# Reshaping a nanobody against a bacterial DNA glycosylase

The target is a putative bacterial 3-methyladenine DNA glycosylase, a type of enzyme that removes damaged bases from DNA.

Target sequence: MKKLASGFYNRADVVKIAKELIGKILVTQFGEGITSGRIVETEAYAGAIDRASHAFNNRRTNRTEVMYKPGGVAYVYLIYGIHQLFNVVTNIKDVPHAILIRALDPIYGINTMLERTGKHRADYTLTKGPGNVSKALGITTSHTGVDLLGDEIYIAEDDFAVAKKDIIATPRIGVDYAGEDAKLPYRFILKDNPYVSGKKTQNTPKA

Starting nanobody: QVQLVESGGGLVQPGRSLRLSCAASGYTVSDVTAAWYRQAPGKQRELVASITDDGITYYADSVKGRFTISRDNGKNTVYLQMNSLKPEDTAVYYCNVGFSPYWGQGTQVTVSS

The predicted pose of the binder on its target:
Amino acid sequence: MKKLASGFYNRADVVKIAKELIGKILVTQFGEGITSGRIVETEAYAGAIDRASHAFNNRRTNRTEVMYKPGGVAYVYLIYGIHQLFNVVTNIKDVPHAILIRALDPIYGINTMLERTGKHRADYTLTKGPGNVSKALGITTSHTGVDLLGDEIYIAEDDFAVAKKDIIATPRIGVDYAGEDAKLPYRFILKDNPYVSGKKTQNTPKA
Amino acid sequence: QVQLVESGGGLVQPGRSLRLSCAASGYTVSDVTAAWYRQAPGKQRELVASITDDGITYYADSVKGRFTISRDNGKNTVYLQMNSLKPEDTAVYYCNVGFSPYWGQGTQVTVSS
Repeated sequence: MKKLASGFYNRADVVKIAKELIGKILVTQFGEGITSGRIVETEAYAGAIDRASHAFNNRRTNRTEVMYKPGGVAYVYLIYGIHQLFNVVTNIKDVPHAILIRALDPIYGINTMLERTGKHRADYTLTKGPGNVSKALGITTSHTGVDLLGDEIYIAEDDFAVAKKDIIATPRIGVDYAGEDAKLPYRFILKDNPYVSGKKTQNTPKA
Repeated sequence: QVQLVESGGGLVQPGRSLRLSCAASGYTVSDVTAAWYRQAPGKQRELVASITDDGITYYADSVKGRFTISRDNGKNTVYLQMNSLKPEDTAVYYCNVGFSPYWGQGTQVTVSS
């Protein structure tokens, strides 16, 4: 298993990076031990030009400042008062692109994930959906700014191959406020994986 | 250094066609997402069409069925074929390659009788 280097994150095309993250492994190593899962669902947020992005129109606040860092850092935000959503910052300094990790297929540390989520038994809900991803892997808003080249939170690759035909591009979930940009096919899923979130209609390619 | 040169705009009557071109340097257009945006006076820049490195296309509802984004990798050029033009399509058209923060001068399209 090989940790992704800074050159993976420091690229301009956030859509390409979000597709390439499908099949990579998200790893956390905290006091409770190692947890990891294969990334099966991502969403790209194209910064200042994207009405769905927190940084739309270069909105730069204390909350979004982390998005303007050089790529390879975590951005974690709270939604609905309870869910913490893990994002990967990409591109060069001052270009606020980010990728939301929406689902994992668990690989290691399932007992720790069950403990963190309060679940008694593993099922497909364990790491299905971006709130569950963070909860299962122990990621919180306190990890905003953490270097993904470090050892606490990182993304790695192995010999698992993902064919381009097995990655489905669909509209992002929960961004209706973005108007026409809500229709952009910036959500990527691994075909037929049971951990992919969303409804069946949201996971089917449009004709 | 990334440079984008848009061309092919002009004044045309409703119902006619134009083909816009975007010559890019600093990117290989086959390796990145390419897009066309437009900006009408007093409005924000809006996405018109995009094509990913592996050919996934998107079109705004206002242009779907009338406009086609494409690229010629041999010429390192991105195109927008605009058919059945309407007065509402009047705008300056900009290309973007690889989500670059740099914008060219754009090319003016005016659809008027």

The site combines a loop and helix running from Ala12 to Lys19, loop residues including Ala46, Ile49 and His97, and parts of the stretch from Lys164 to Tyr186. Numbering is sequential along each chain, so it does not follow an antibody scheme.

All structures and binding effects here come from computed models of the complex, not from measurements. Each mutant is compared with its parent, the best design so far. Replacements are always in the nanobody, and they come in pairs, so their individual effects remain inferences.

## Asp54 to Asn, Tyr58 to Phe

In CDR2, Asp54 forms a salt bridge with target Lys19, while Tyr58 rests on target Lys183, Leu184 and Pro185. The mutant is predicted to bind more weakly. It has no reliable pose, so the cost could lie with the lost charge, the lost hydroxyl or both.

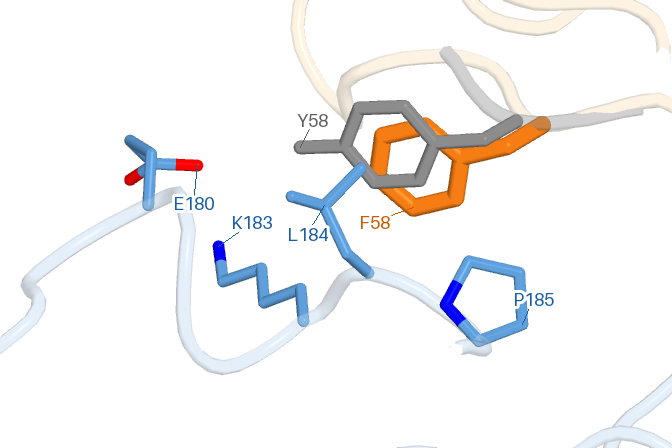
Tyr58 to Phe near target Glu180 and Lys183 to Pro185, with the old side chain gray, the new one orange and target residues blue. Only one of the repeated predictions is pictured each time, with dashes for its possible hydrogen bonds; some don't hold up in repeat predictions, and the text doesn't count them.

## Thr33 to Leu, Asp53 to Thr

Thr33 in CDR1 hydrogen bonds to target Asp13 through both backbone and side chain. Asp53 in CDR2 pairs with target Lys16 and Lys19. Predicted affinity decreases sharply. The pose is uncertain, but removing a hydroxyl and a charge from these polar contacts is a plausible cause.

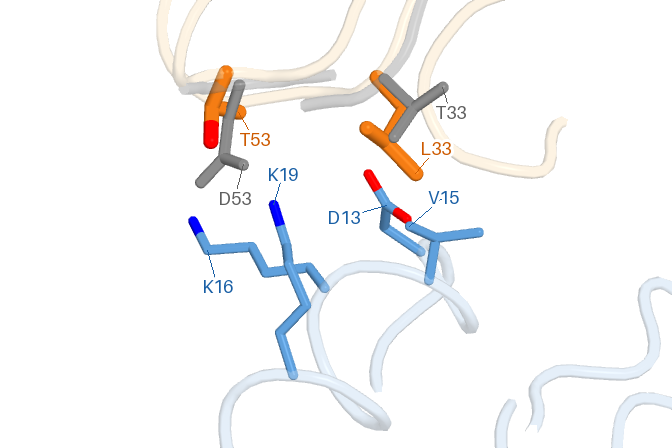
Thr33 to Leu and Asp53 to Thr, overlaid on the parent's pose near target Asp13, Lys16 and Lys19.

## Tyr27 to Gly, Tyr58 to Thr

Tyr27 in CDR1 grazes target Ala12, and Tyr58 covers target Lys183 to Pro185. This mutant is expected to be a weaker binder. Two rings are gone, but without a dependable pose the cause is unclear.

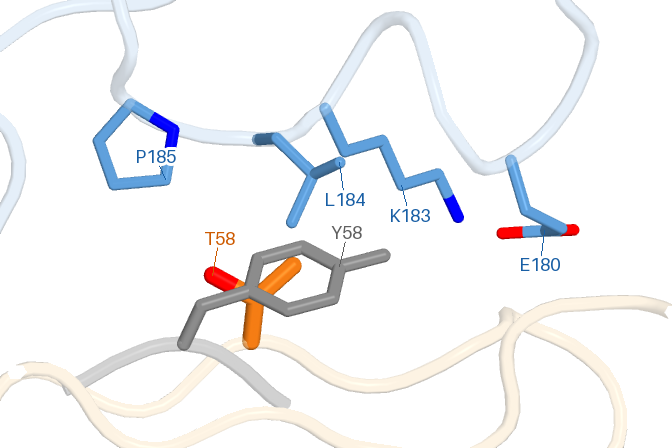
Tyr58 to Thr near target Lys183, Leu184 and Pro185.

## Thr52 to Asp, Phe99 to Leu

Thr52 in CDR2 only brushes target Val15 and Lys19. Phe99 in CDR3 lies against a broad patch including target Val15, Ala46, Ile49, His97 and Tyr186. The mutant is predicted to bind much more tightly and becomes the parent.

Asp52 makes a salt bridge with target Lys19. Leu99 stays against Val15, Ala46 and Ile49, and its backbone hydrogen bonds to His97. Nanobody Asp54 also gains a bridge to target Lys164, while Asp53 loses its bridge to Lys16. Extra negative charge probably suits these lysines, and leucine may sit more comfortably than the ring.

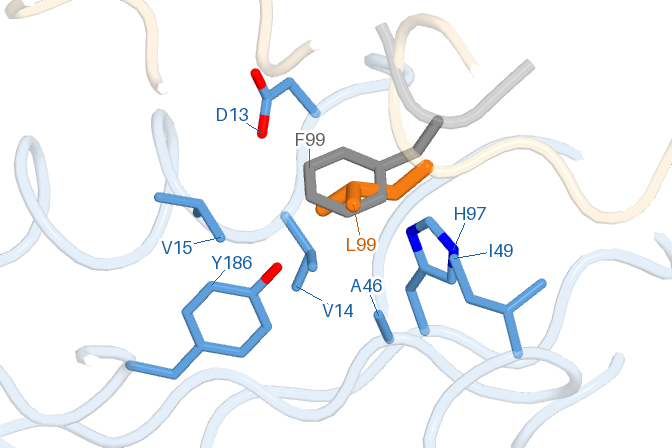
Phe99 to Leu among target Val15, Ala46, Ile49 and His97.

## Thr33 to Val, Pro101 to Trp

Thr33 bonds to target Asp13, and Pro101 in CDR3 touches target Val95. The pair is predicted to be very damaging. No trustworthy pose emerges. Valine has threonine's shape without its hydroxyl, and tryptophan may be too bulky here.

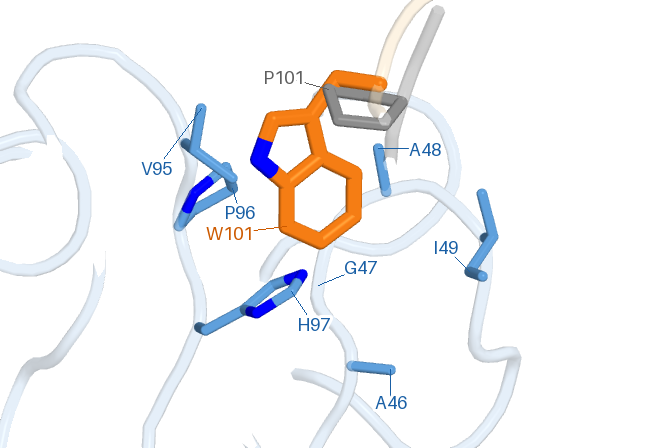
Pro101 to Trp, overlaid on the parent's pose near target Ala48, Ile49 and Val95.

## Asp52 to Gln, Leu99 to Ala

Asp52 pairs with target Lys19, while Leu99 contacts target Val15, Ala46 and Ile49. Predicted affinity decreases. Gln52 hydrogen bonds to Lys19 and the backbone of target Pro185, but carries no charge. Ala99 keeps the backbone bond to target His97 yet lies against Ala46 alone. Both the salt bridge and the hydrophobic coverage may be missed.

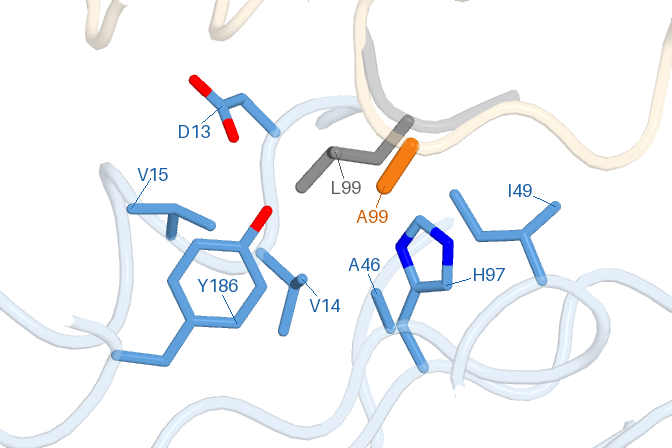
Leu99 to Ala near target Val15, Ala46 and Ile49.

## Thr33 to His, Tyr58 to Glu

Thr33 holds target Asp13. In this parent, Tyr58 hydrogen bonds to target Glu180 and leans on Lys183 and Leu184. A far weaker binder is expected.

His33 retains only the backbone bond to Asp13, while adding a hydrogen bond to target Tyr186. Glu58 forms a salt bridge with target Lys206. These new contacts apparently fail to repay what is lost.

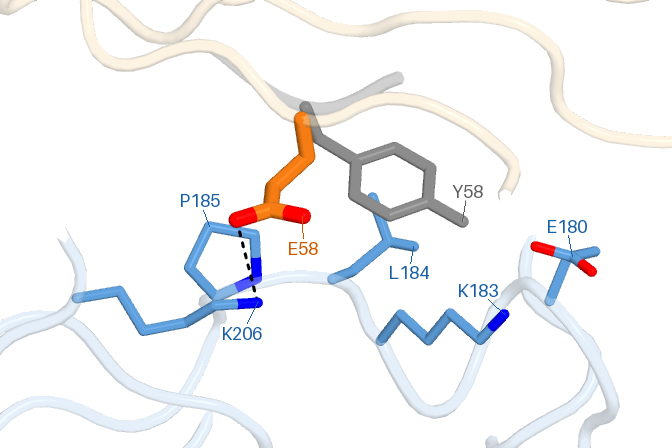
Tyr58 to Glu near target Glu180, Pro185 and Lys206.

## Gly98 to Val, Leu99 to Ile

Gly98 in CDR3 skims target Ala12, Asp13 and His97, next to Leu99 on its hydrophobic patch. The mutant is predicted to bind much more weakly. Val98 takes over the contact with target Ala46 and the backbone bond to His97, while Ile99 moves to Ala12. Two adjacent beta-branched residues seem to rearrange the loop, giving up the contacts of position 99 with Val15 and Ile49.

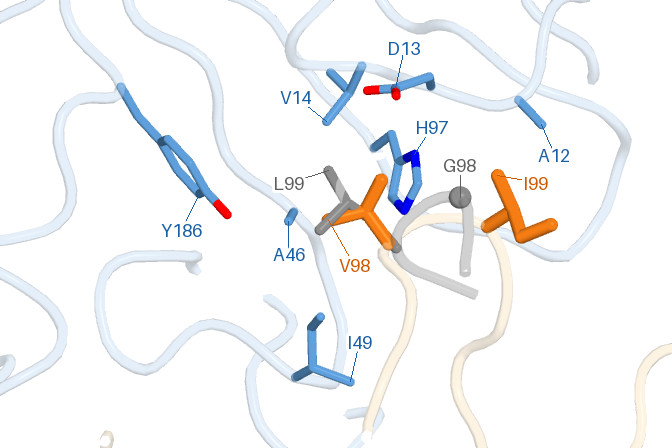
Gly98 to Val and Leu99 to Ile near target Ala12, Ala46 and His97.

## Tyr58 to Gly, Pro101 to Asn

Tyr58 contacts target Glu180, Lys183 and Leu184, and Pro101 meets target Val95. Predicted affinity increases, making this the new parent.

Gly58 hardly reaches the target, but nanobody Leu47 and Ala60 now lie against target Glu180, and Ile56 against Pro185. Asn101 settles on target Ala48. Removing the side chain at 58 may let the surrounding surface approach more closely.

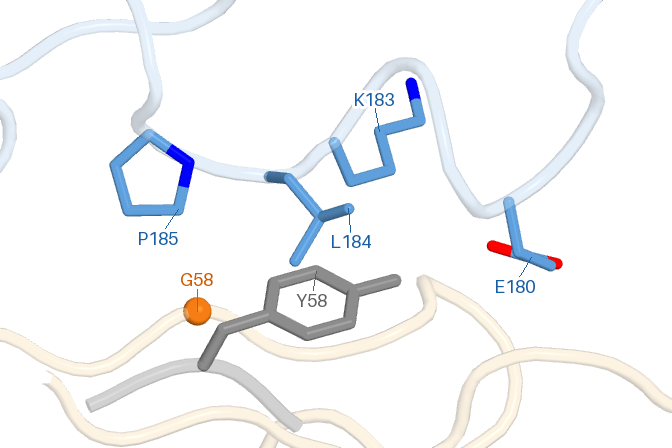
Tyr58 to Gly near target Glu180 and Lys183 to Pro185.

## Gly58 to Trp, Asn101 to Phe

Gly58 is in faint contact with target Pro185, and Asn101 sits on target Ala48. These replacements are predicted to be highly damaging. Phe101 still touches Ala48, and Trp58 lies on target Lys183 and Pro185, bonding to the Lys183 backbone. However, the contacts just gained by nanobody Leu47, Ile56 and Ala60 vanish, suggesting that bulk props the surfaces apart.

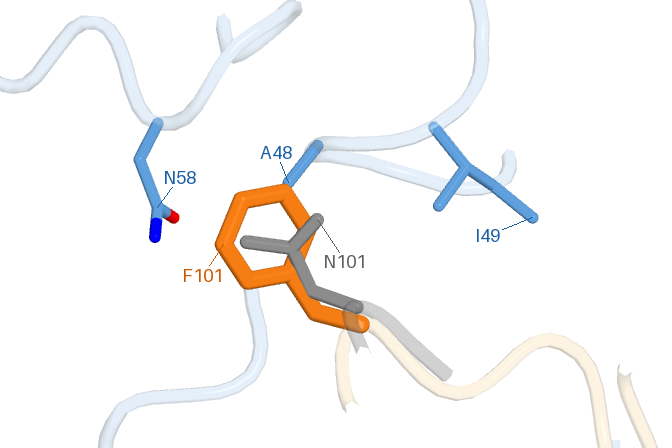
Asn101 to Phe near target Ala48, Ile49 and Asn58.

## Thr33 to Gly, Tyr59 to Gly

Thr33 bonds to target Asp13, whereas Tyr59 in CDR2 scarcely meets target Lys183. Predicted affinity falls steeply. The pose is unreliable. Besides removing a hydrogen-bonding side chain at 33, two glycines could loosen the nanobody's own structure.

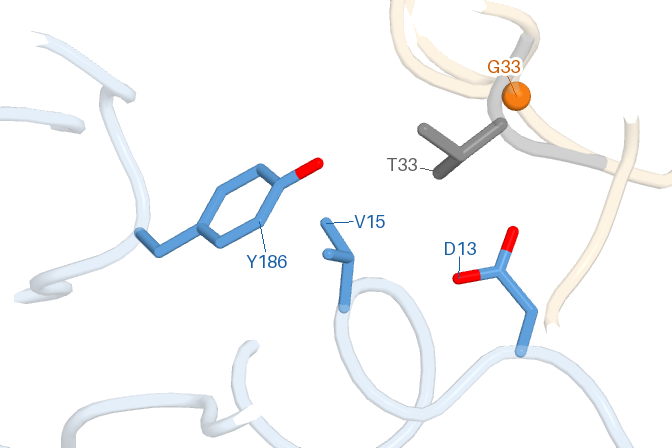
Thr33 to Gly, overlaid on the parent's pose near target Asp13, Val15 and Tyr186.

## Ser50 to Ala, Asp54 to Glu

Ser50 in CDR2 lightly touches target Leu184 to Tyr186, and Asp54 bridges target Lys19 and Lys164. The mutant is expected to be a much weaker binder. Both changes are conservative, and with no convincing pose, contacts cannot explain the result.

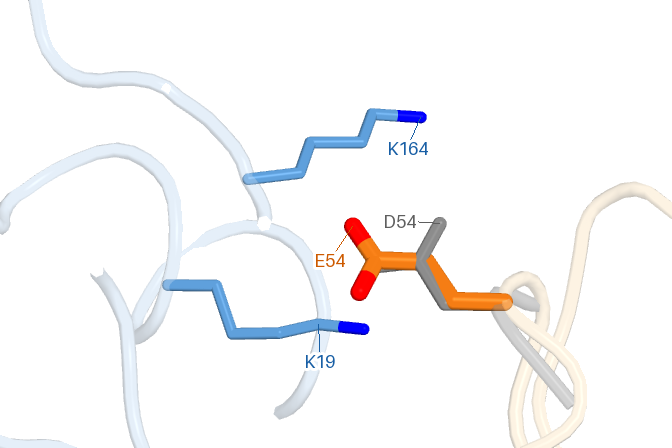
Asp54 to Glu, overlaid on the parent's pose near target Lys19 and Lys164.

## Thr33 to Val, Asp54 to Ser

Thr33 engages target Asp13, and Asp54 engages target Lys19 and Lys164. Much weaker binding is predicted, again without a credible pose. Val33 has now fared badly alongside two different replacements, which points toward its missing hydroxyl, though Ser54 may contribute.

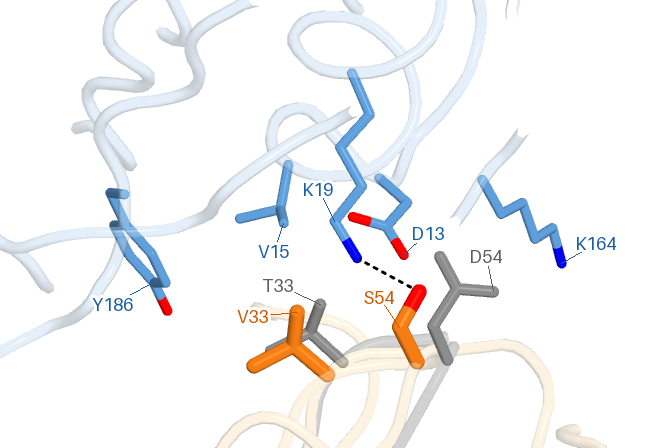
Thr33 to Val and Asp54 to Ser near target Asp13, Lys19 and Lys164.

## Thr33 to Tyr, Ser50 to Ile

Thr33 bonds to target Asp13, and Ser50 sits at the edge of target Leu184 to Tyr186. Predicted affinity decreases greatly. The models give no secure pose. Both new side chains are larger and may crowd the interface.

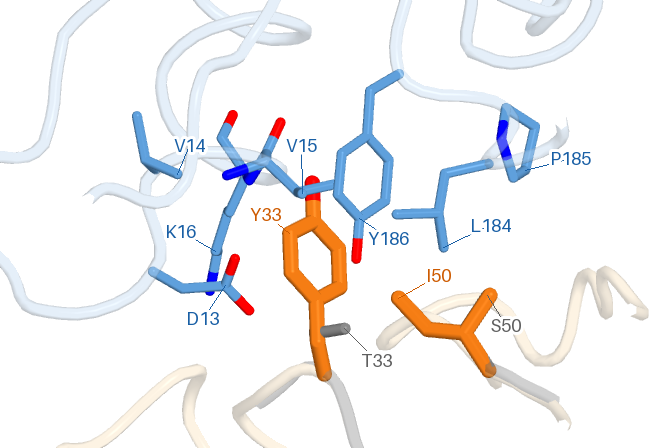
Thr33 to Tyr and Ser50 to Ile, overlaid on the parent's pose near target Asp13 and Leu184 to Tyr186.

## Thr33 to Arg, Gly58 to Glu

Thr33 faces target Asp13, and Gly58 lies just off target Pro185. The mutant is predicted to bind far more weakly.

Arg33 forms a salt bridge with Asp13 but brings its positive charge close to target Lys19, while Glu58 makes little contact. The pose shifts, and nanobody Asp53 and Asp54 lose their bridges to Lys19. One new ion pair seems a poor trade for that network.

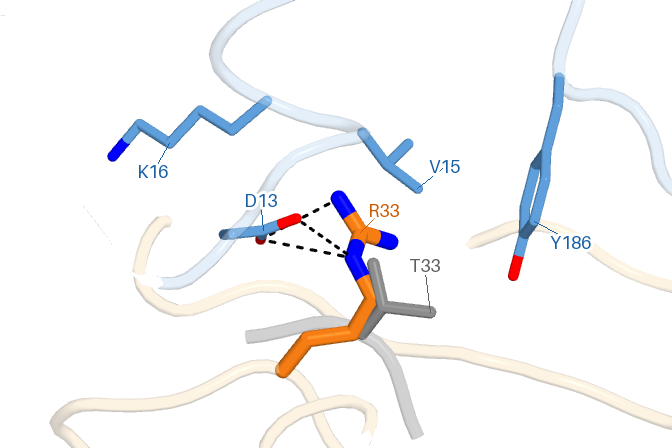
Thr33 to Arg near target Asp13, Val15 and Lys16.

## Thr57 to Phe, Asn96 to Val

Thr57 in CDR2 has a marginal contact with target Pro185, as does Asn96 in CDR3 with target Ile49. The pair is predicted to be severely damaging. Both new residues remain peripheral, and nanobody Asn101 gains a contact with Ile49, so the contacts do not account for the loss.

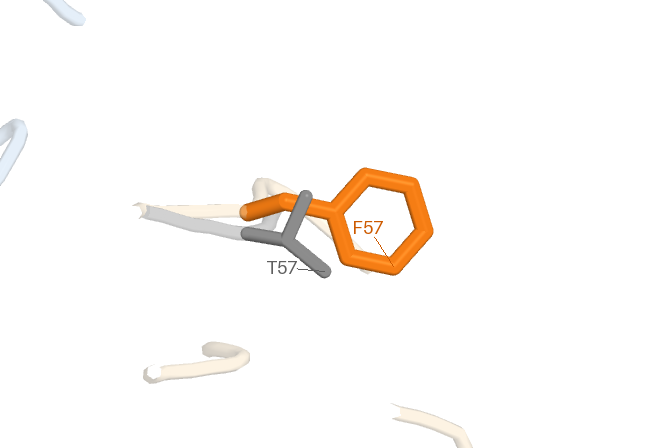
Thr57 to Phe, with no target residue close enough to be drawn.

## Asp54 to Trp, Ser100 to Ala

Asp54 pairs with target Lys19 and Lys164, while Ser100 in CDR3 grazes target Ile49. This mutant is expected to be a stronger binder and takes over as parent.

Trp54 lies against both lysines and target Ile167. Ala100 remains peripheral, though nanobody Asn101 now reaches Ile49. Lysines have long hydrocarbon stems, and the indole ring may cover these better than the smaller residues tried here, while Asp52 and Asp53 still supply negative charge.

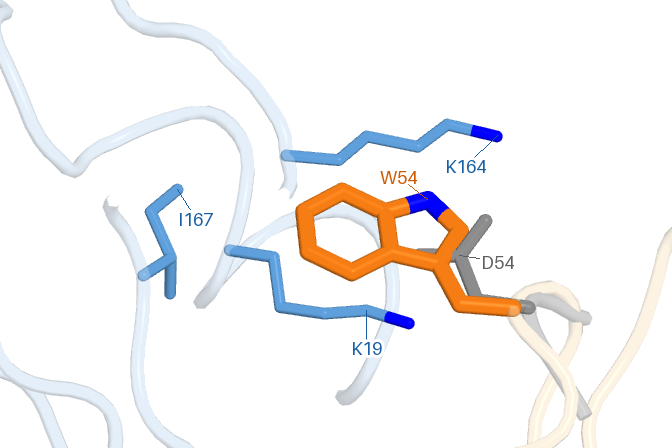
Asp54 to Trp against target Lys19, Lys164 and Ile167.

## Ser50 to Thr, Asp53 to Leu

Ser50 borders target Leu184 to Tyr186. Asp53 rests on target Lys16 and pairs with Lys19. Predicted affinity drops heavily. The pose is not dependable, but leucine removes a salt bridge, and every mutant that alters Ser50 has fared poorly.

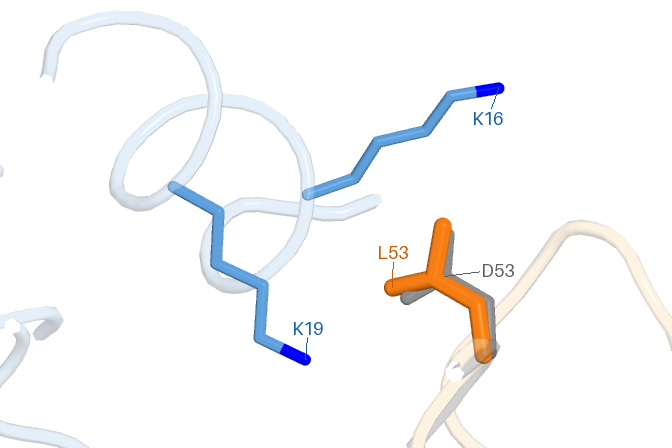
Asp53 to Leu, overlaid on the parent's pose near target Lys16 and Lys19.

## What this target wants

The best design carries Thr52 to Asp, Asp54 to Trp, Tyr58 to Gly, Phe99 to Leu, Ser100 to Ala and Pro101 to Asn. It has a confidently modelled interface and is predicted to bind much more tightly than the starting nanobody.

Final nanobody: QVQLVESGGGLVQPGRSLRLSCAASGYTVSDVTAAWYRQAPGKQRELVASIDDWGITGYADSVKGRFTISRDNGKNTVYLQMNSLKPEDTAVYYCNVGLANYWGQGTQVTVSS

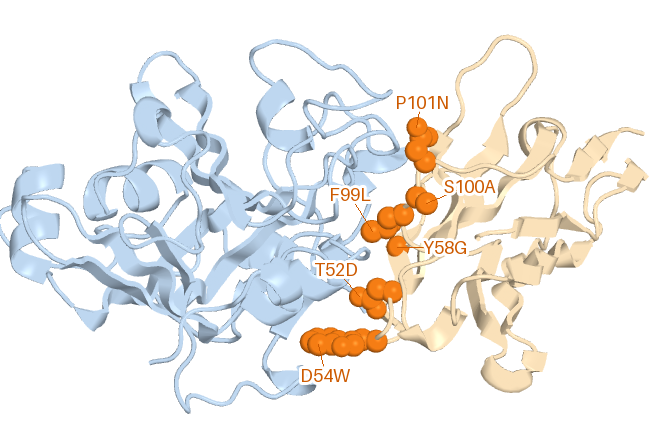
The final complex, with the target pale blue, the nanobody pale orange and side chains that differ from the start as orange spheres.

The predictions favor threonine at nanobody position 33, hydrogen bonded to target Asp13, and aspartates at 52 and 53, paired with target Lys19. Beside them, tryptophan at 54 suits target Lys19, Lys164 and Ile167. Leucine at 99 covers target Val15, Ala46 and Ile49 and makes a backbone bond to His97. Glycine at 58 appears to leave room for nanobody Leu47, Ile56 and Ala60 to meet the target. The framework contributes too, with Gln44 bonded to target Arg51 and Asp61 paired with target Lys183.

With the caution that no replacement was tested alone, the models argue against changing Thr33 or Ser50, neutralizing Asp52 or Asp53, and placing positive charge near target Lys19. They also disfavor large rings at nanobody positions 58 and 101, and beta-branched side chains at 98 and 99 together.